# Tuning a nanobody against Cupin

The target is Cupin from Roseovarius sp. BRH_c41: MRPDREPDFKIGPPDDPYMLRWWLIPRNEAFNVYYHRILHDDDDRALHDHPWPSFSVMMTGAIREITPEGPRILLKGDCVYRGPDMVHRLELVRGEPAETLFITGPRIREWGFHCPKGWVHWQEFVGENIGEVGRGCGEMA

The starting nanobody, numbered sequentially along its chain: QVQLQESGGGLVQPGGSLRLSCAASGTISDEYPMGWYRQAPGKERELVASIEPFDTTNYAESVEGRFTISRDNVKNTLYLQMNSLKPEDTAMYYCRDYATGSWGQGTQVTVSS

Backbone model:
Amino acid sequence: MRPDREPDFKIGPPDDPYMLRWWLIPRNEAFNVYYHRILHDDDDRALHDHPWPSFSVMMTGAIREITPEGPRILLKGDCVYRGPDMVHRLELVRGEPAETLFITGPRIREWGFHCPKGWVHWQEFVGENIGEVGRGCGEMA
Amino acid sequence: QVQLQESGGGLVQPGGSLRLSCAASGTISDEYPMGWYRQAPGKERELVASIEPFDTTNYAESVEGRFTISRDNVKNTLYLQMNSLKPEDTAMYYCRDYATGSWGQGTQVTVSS
Repeated sequence: MRPDREPDFKIGPPDDPYMLRWWLIPRNEAFNVYYHRILHDDDDRALHDHPWPSFSVMMTGAIREITPEGPRILLKGDCVYRGPDMVHRLELVRGEPAETLFITGPRIREWGFHCPKGWVHWQEFVGENIGEVGRGCGEMA
Repeated sequence: QVQLQESGGGLVQPGGSLRLSCAASGTISDEYPMGWYRQAPGKERELVASIEPFDTTNYAESVEGRFTISRDNVKNTLYLQMNSLKPEDTAMYYCRDYATGSWGQGTQVTVSS
């Protein structure tokens, strides 16, 4: 159930956030519990991994999860454990917002994107050049 | 909206030190990475240092051991401590918030011999 207060954090452009996040417990290094409202698809240029393991519960709406093995649809009540090495990207079904309960473990690795050329650290993917939107995978994206 | 404002730049002799600050108008936390970039005249902007959730840090080889990135979640401020400054560190220094994609306006660091 979505918290009855303003989100604690917004991810993405300030006037059009990708995700709204509520901290359900105080943030810490061992594990975190978030409630998410997802408003846009992930960047579709590559699949990404994660710095921590996670456990996700679909609360409202639906999500299409795209993995190297193919897409799957996650519906209300579905639960998913994802190891940090698991790669995916998420899309909203019919553009409808989705909400999840999202639990993470400790941060245990660097994370990034899996491009045709190989693994690209998130910093390189989001871009380092002045005046440019992140290059993603580069010319092969 | 989060606005980022850098400060602490200036003119310094080789071997000197400066501490840059990046003040945010909204909440900064350790939820998303932040970083410092620099741009020297005629060159492209390059990553200098980044700080990840729970204070994991990364540095460019050219500054490792001399620069230290840190943040203060109470003051919503990102810092870059720059020691043993060299003329090649001369550049405009920019703060970046990866959660929003925002950049600061920049602060000039000039190291003159």

Every structure and binding effect here is computed rather than measured.

## 1. Glu31→Ile

The starting nanobody has no reliable modelled pose, so its CDR1 residue Glu31 has no known partners. What does a branched hydrocarbon do here?

Result: The change is expected to reduce affinity. The pose stays uncertain, leaving no contacts to explain why.

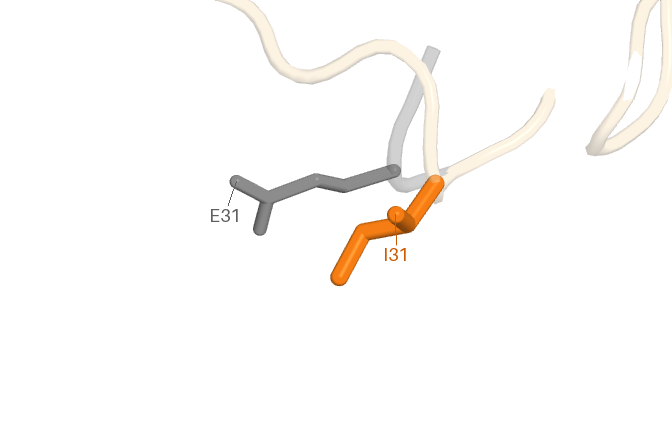
Glu31→Ile, old binder overlaid on the new pose, with the old side chain gray, the new orange, and no target residue (otherwise blue) near enough to draw. Throughout, dashed lines are the polar contacts of just the one model drawn; only those that persist from model to model count as bonds in the text.

## 2. Ala99→Gly

Ala99, in CDR3, likewise has no assigned contacts. What follows from removing its methyl group?

Result: Lower affinity is expected, still without a dependable pose. Glycine may make the loop too flexible.

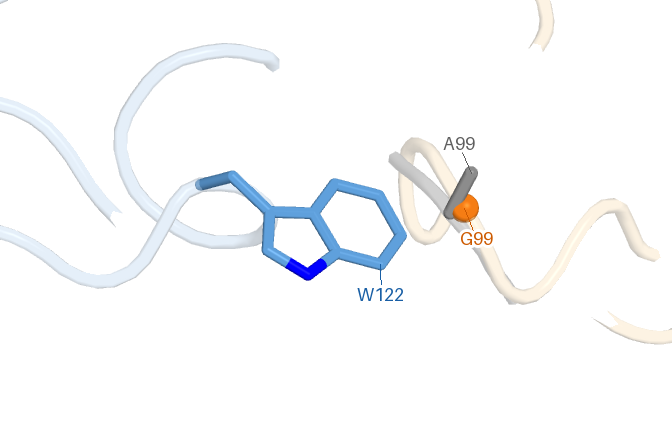
Ala99→Gly with target Trp122, old binder overlaid on the new pose.

## 3. Asp30→Arg

The partners of CDR1's Asp30 are also undefined. How does reversing its charge play out?

Result: The reversal is expected to reduce affinity. No trustworthy pose emerges, though the loss of an acid may matter.

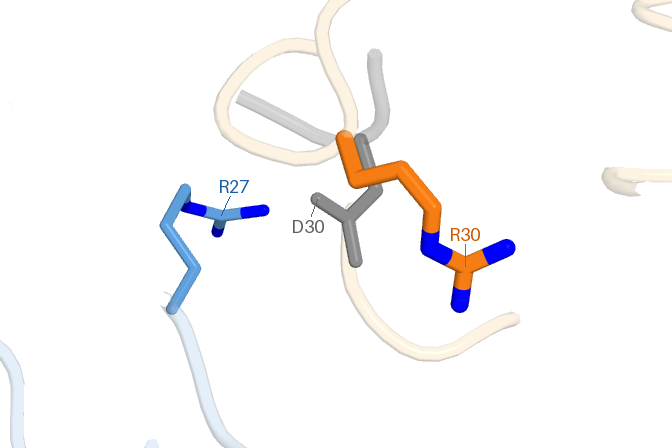
Asp30→Arg with target Arg27.

## 4. Ser50→Asn

Ser50, in CDR2, cannot yet be placed against the target. What if its hydroxyl becomes a larger amide?

Result: Affinity is expected to fall. With the pose unresolved, the cause is unclear.

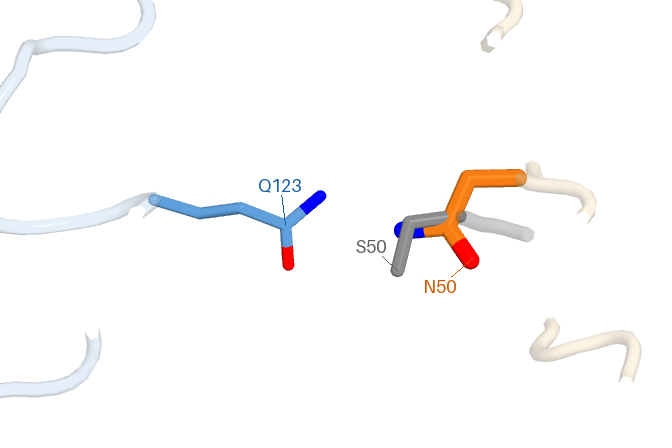
Ser50→Asn with target Gln123.

## 5. Phe54→Tyr

CDR2's Phe54 has no established contacts either. What does adding a hydroxyl to its ring do?

Result: This is expected to reduce affinity, and no reliable pose offers a reason.

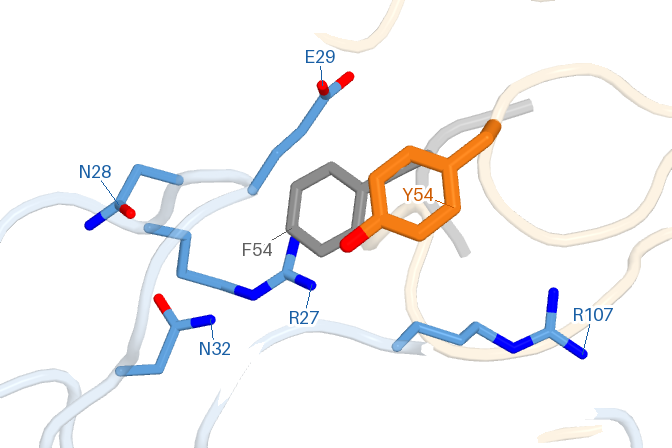
Phe54→Tyr with target Arg27, Asn28, Glu29, Asn32 and Arg107.

## 6. Glu31→Tyr

Binder Glu31 still has no defined partners. How does an aromatic ring fare in its place?

Result: Like isoleucine, tyrosine is expected to reduce affinity and leaves the pose unsettled. Both remove a negative charge, a possible common cause. The starting design remains the current lead.

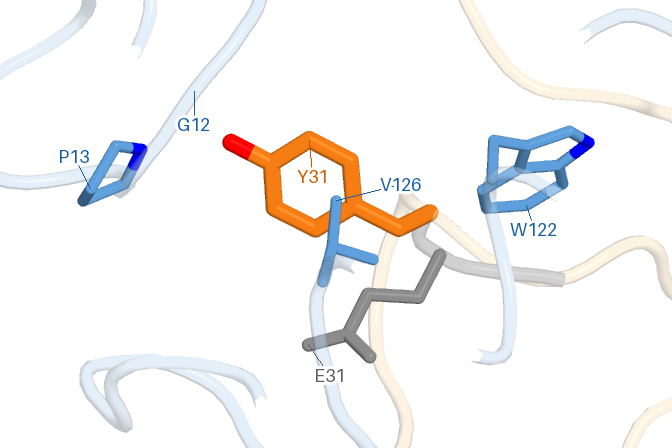
Glu31→Tyr with target Gly12, Pro13, Trp122 and Val126, old binder overlaid on the new pose.

## 7. Gly101→Tyr

Gly101, in CDR3, has neither a side chain nor known contacts. What happens when it gains a ring?

Result: The change is expected to enhance affinity, and this design becomes the current lead. A credible pose appears, with Tyr101 against target Gly12 and Pro13. Glycine's exposed backbone and proline's ring plausibly offer a good surface for an aromatic side chain.

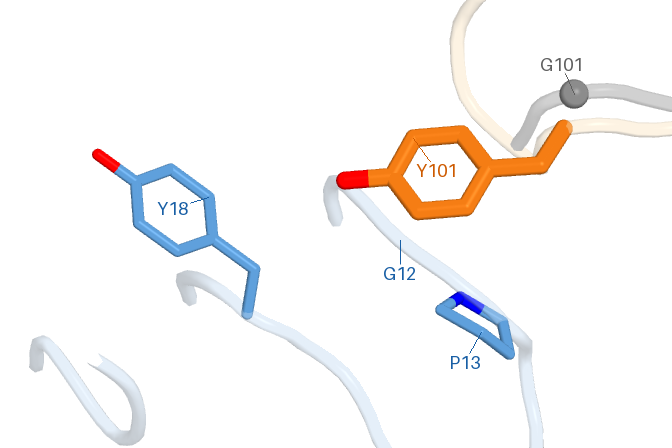
Gly101→Tyr with target Gly12, Pro13 and Tyr18.

## 8. Tyr101→Arg

Binder Tyr101 rests on target Gly12 and Pro13. What does a long, charged side chain do there?

Result: Arginine is expected to reduce affinity sharply, so tyrosine stays. The pose becomes unreliable again, suggesting that this uncharged patch needs a ring rather than bulk alone.

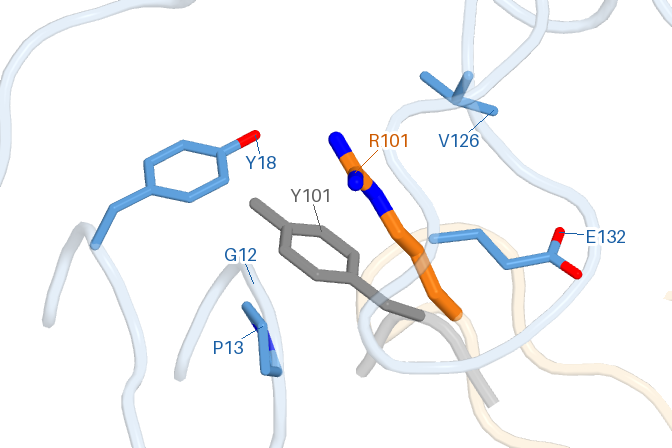
Tyr101→Arg with target Gly12, Pro13, Tyr18, Val126 and Glu132.

## 9. Tyr32→Leu

In CDR1, Tyr32 lies against target Phe9 and Ile11. How does a smaller hydrophobic residue compare?

Result: A large drop in affinity is expected, and the change is discarded. The pose can no longer be trusted, so hydrophobic character alone appears insufficient here.

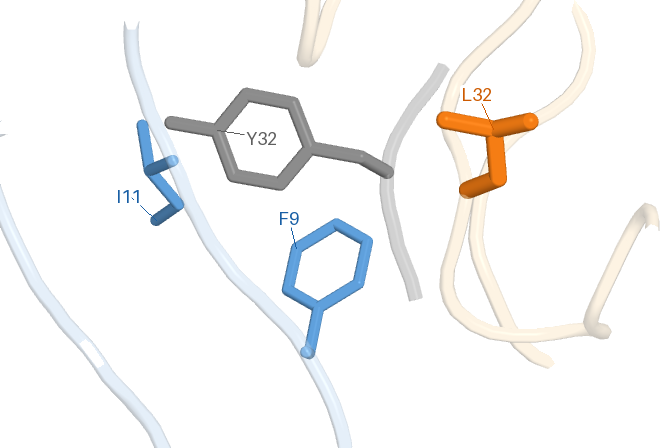
Tyr32→Leu with target Phe9 and Ile11.

## 10. Glu52→Leu

CDR2's Glu52 forms a salt bridge with target Arg107 but also sits near the negative target Glu110. What comes of removing its charge?

Result: Leucine is expected to enhance affinity and joins Tyr101 in the current lead. It only grazes target Arg107 and Trp122. Relief from repulsion, and from the cost of stripping water off an acid, may outweigh the lost salt bridge.

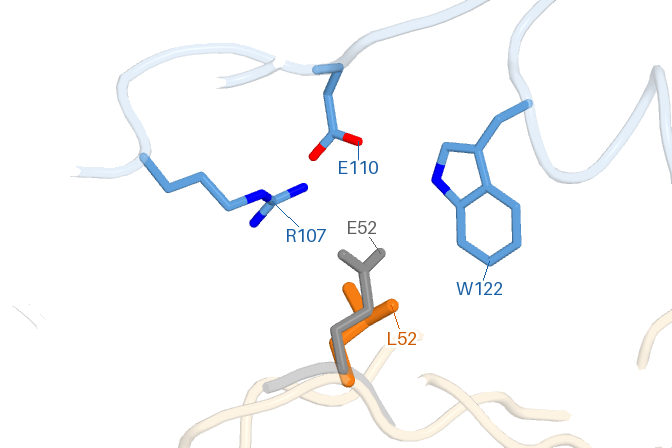
Glu52→Leu with target Arg107, Glu110 and Trp122.

## 11. Tyr32→Asn

Binder Tyr32 still contacts target Phe9 and Ile11. What about a short, polar replacement?

Result: Higher affinity is expected, and Asn32 enters the current lead. It merely brushes target Phe9, but contacts shift elsewhere. Binder Tyr94 now meets target Ile130, binder Tyr98 meets target Gln123, and binder Arg96 hydrogen-bonds to the target's Gly127 backbone. Binder Ser29 and Glu31 lose their packing against target Phe9 and Trp23, respectively.

The nanobody seems to settle differently, favoring the target's 123–130 stretch. Shrinking the residue cannot be the whole explanation, given leucine's result in the earlier lead. Asparagine's polarity or backbone preferences may contribute.

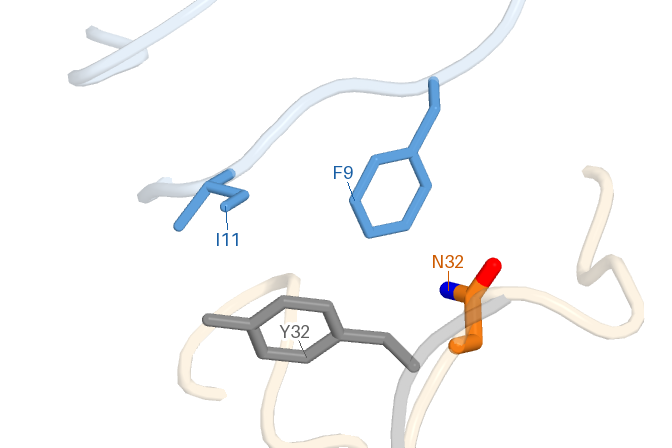
Tyr32→Asn with target Phe9 and Ile11.

## 12. Asn32→Arg

Binder Asn32 makes only glancing contact with target Phe9. What does a longer reach bring?

Result: The change is expected to reduce affinity, so asparagine is kept. Arg32 does pack against target Phe9, and binder Glu31 regains packing with target Trp23. Binder Leu47 meets target Gln123, whose backbone hydrogen-bonds to binder Tyr37.

However, Tyr37 leaves target Glu128, and binder Arg45 and Tyr94 leave target Ile130. Those framework contacts may be worth more than the gains.

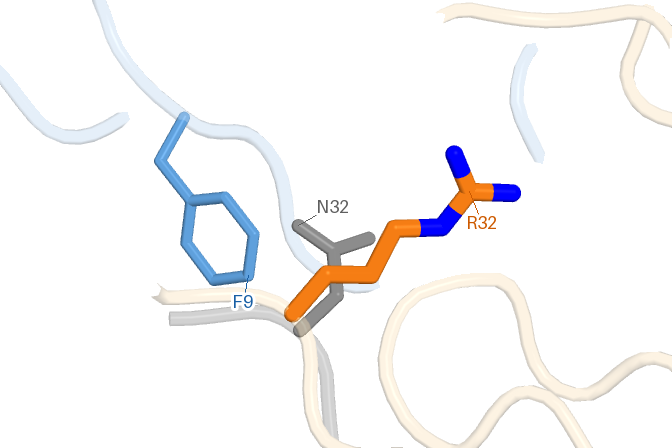
Asn32→Arg with target Phe9.

## 13. Tyr98→Asn

CDR3's Tyr98 lies against the target's helical Trp122, Gln123 and Val126, and hydrogen-bonds to Gln123. How does a small amide fare?

Result: Weaker binding is expected, and Tyr98 stays. Asn98 retains only target Trp122. Binder Tyr37 and Arg45 lose target Glu128, and binder Arg96 loses its bond to the target's Gly127 backbone.

The Glu31, Tyr37 and Leu47 contacts gained in round 12 appear again, suggesting a similar shift. Asparagine is probably too short to span the helix surface as tyrosine does.

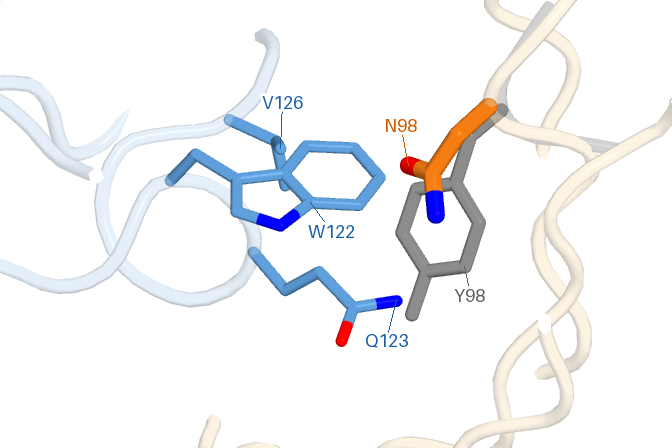
Tyr98→Asn with target Trp122, Gln123 and Val126.

## 14. Asp30→Tyr

In the current lead, Asp30 forms a salt bridge with target Arg27. What happens with a neutral ring instead?

Result: Tyrosine is expected to reduce affinity greatly and is not kept. No dependable pose remains. Together with round 3, this suggests that the position needs its negative charge.

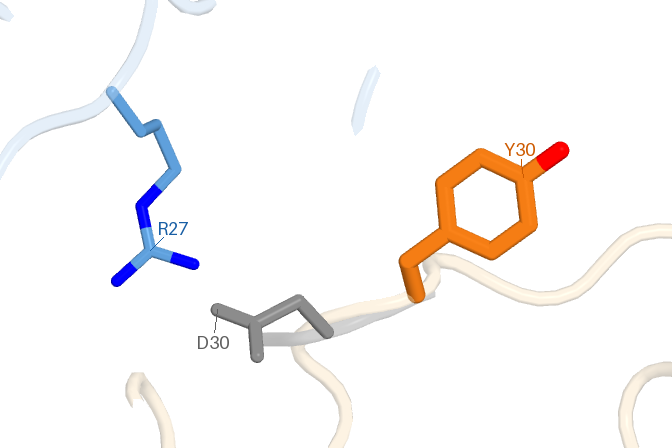
Asp30→Tyr with target Arg27.

## 15. Glu31→Ala

Binder Glu31 now packs against target Phe9, Arg21 and Arg27, forms salt bridges with both arginines, and hydrogen-bonds to target Trp23. What does trimming it to a methyl group do?

Result: A steep loss of affinity is expected, so Glu31 is retained. The pose becomes uncertain. Like isoleucine and tyrosine, alanine lacks the carboxylate that probably anchors CDR1 to this positive patch.

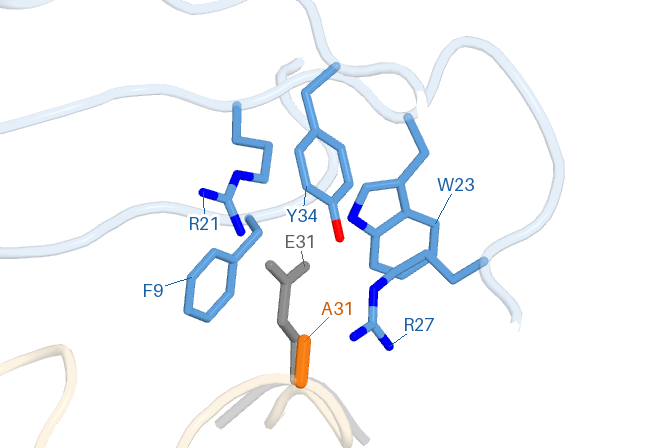
Glu31→Ala with target Phe9, Arg21, Trp23, Arg27 and Tyr34, variant overlaid on the earlier design's pose.

## What this target wants

The best design comes from round 11 and carries Tyr32→Asn + Glu52→Leu + Gly101→Tyr. It has a confidently modelled interface and is predicted to bind far better than the start.

Its sequence: QVQLQESGGGLVQPGGSLRLSCAASGTISDENPMGWYRQAPGKERELVASILPFDTTNYAESVEGRFTISRDNVKNTLYLQMNSLKPEDTAMYYCRDYATYSWGQGTQVTVSS

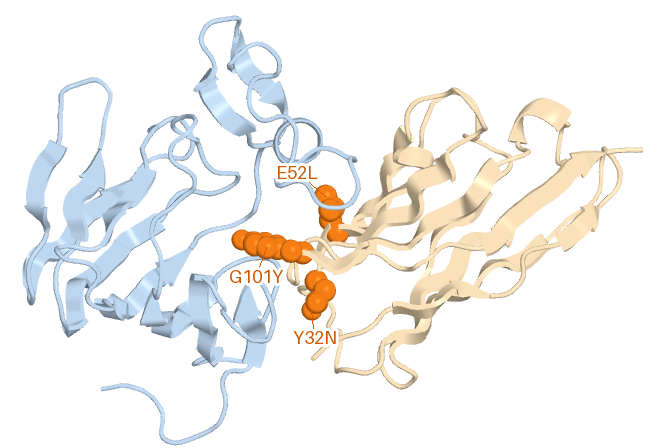
The final complex, with the target pale blue, the binder pale orange and the changed side chains as orange spheres.

The predictions favor acids at binder positions 30 and 31, facing the target's Arg21 and Arg27 patch. They favor tyrosine at 98, across the target's Trp122–Val126 helix, and at 101, over target Ile11, Gly12 and Pro13. Binder position 52 does better with neutral leucine than glutamate, and 32 does best with small, polar asparagine.

Binder Ser50 hydrogen-bonds to target Gln123, binder Phe54 covers target Arg27 to Glu29, and binder Ala99 touches target Phe9 and bonds backbone to backbone with target Gly12. All look worth keeping, though their replacements were tested before a reliable pose existed. Binder Tyr37, Arg45, Tyr94, Arg96 and Trp103 hold the target's Val126–Ile130 stretch, but were never varied.

The predictions argue against removing the CDR1 acids, replacing the CDR3 tyrosine rings, putting leucine or arginine at binder position 32, or gaining a local contact at the expense of the framework's hold on target Glu128 and Ile130.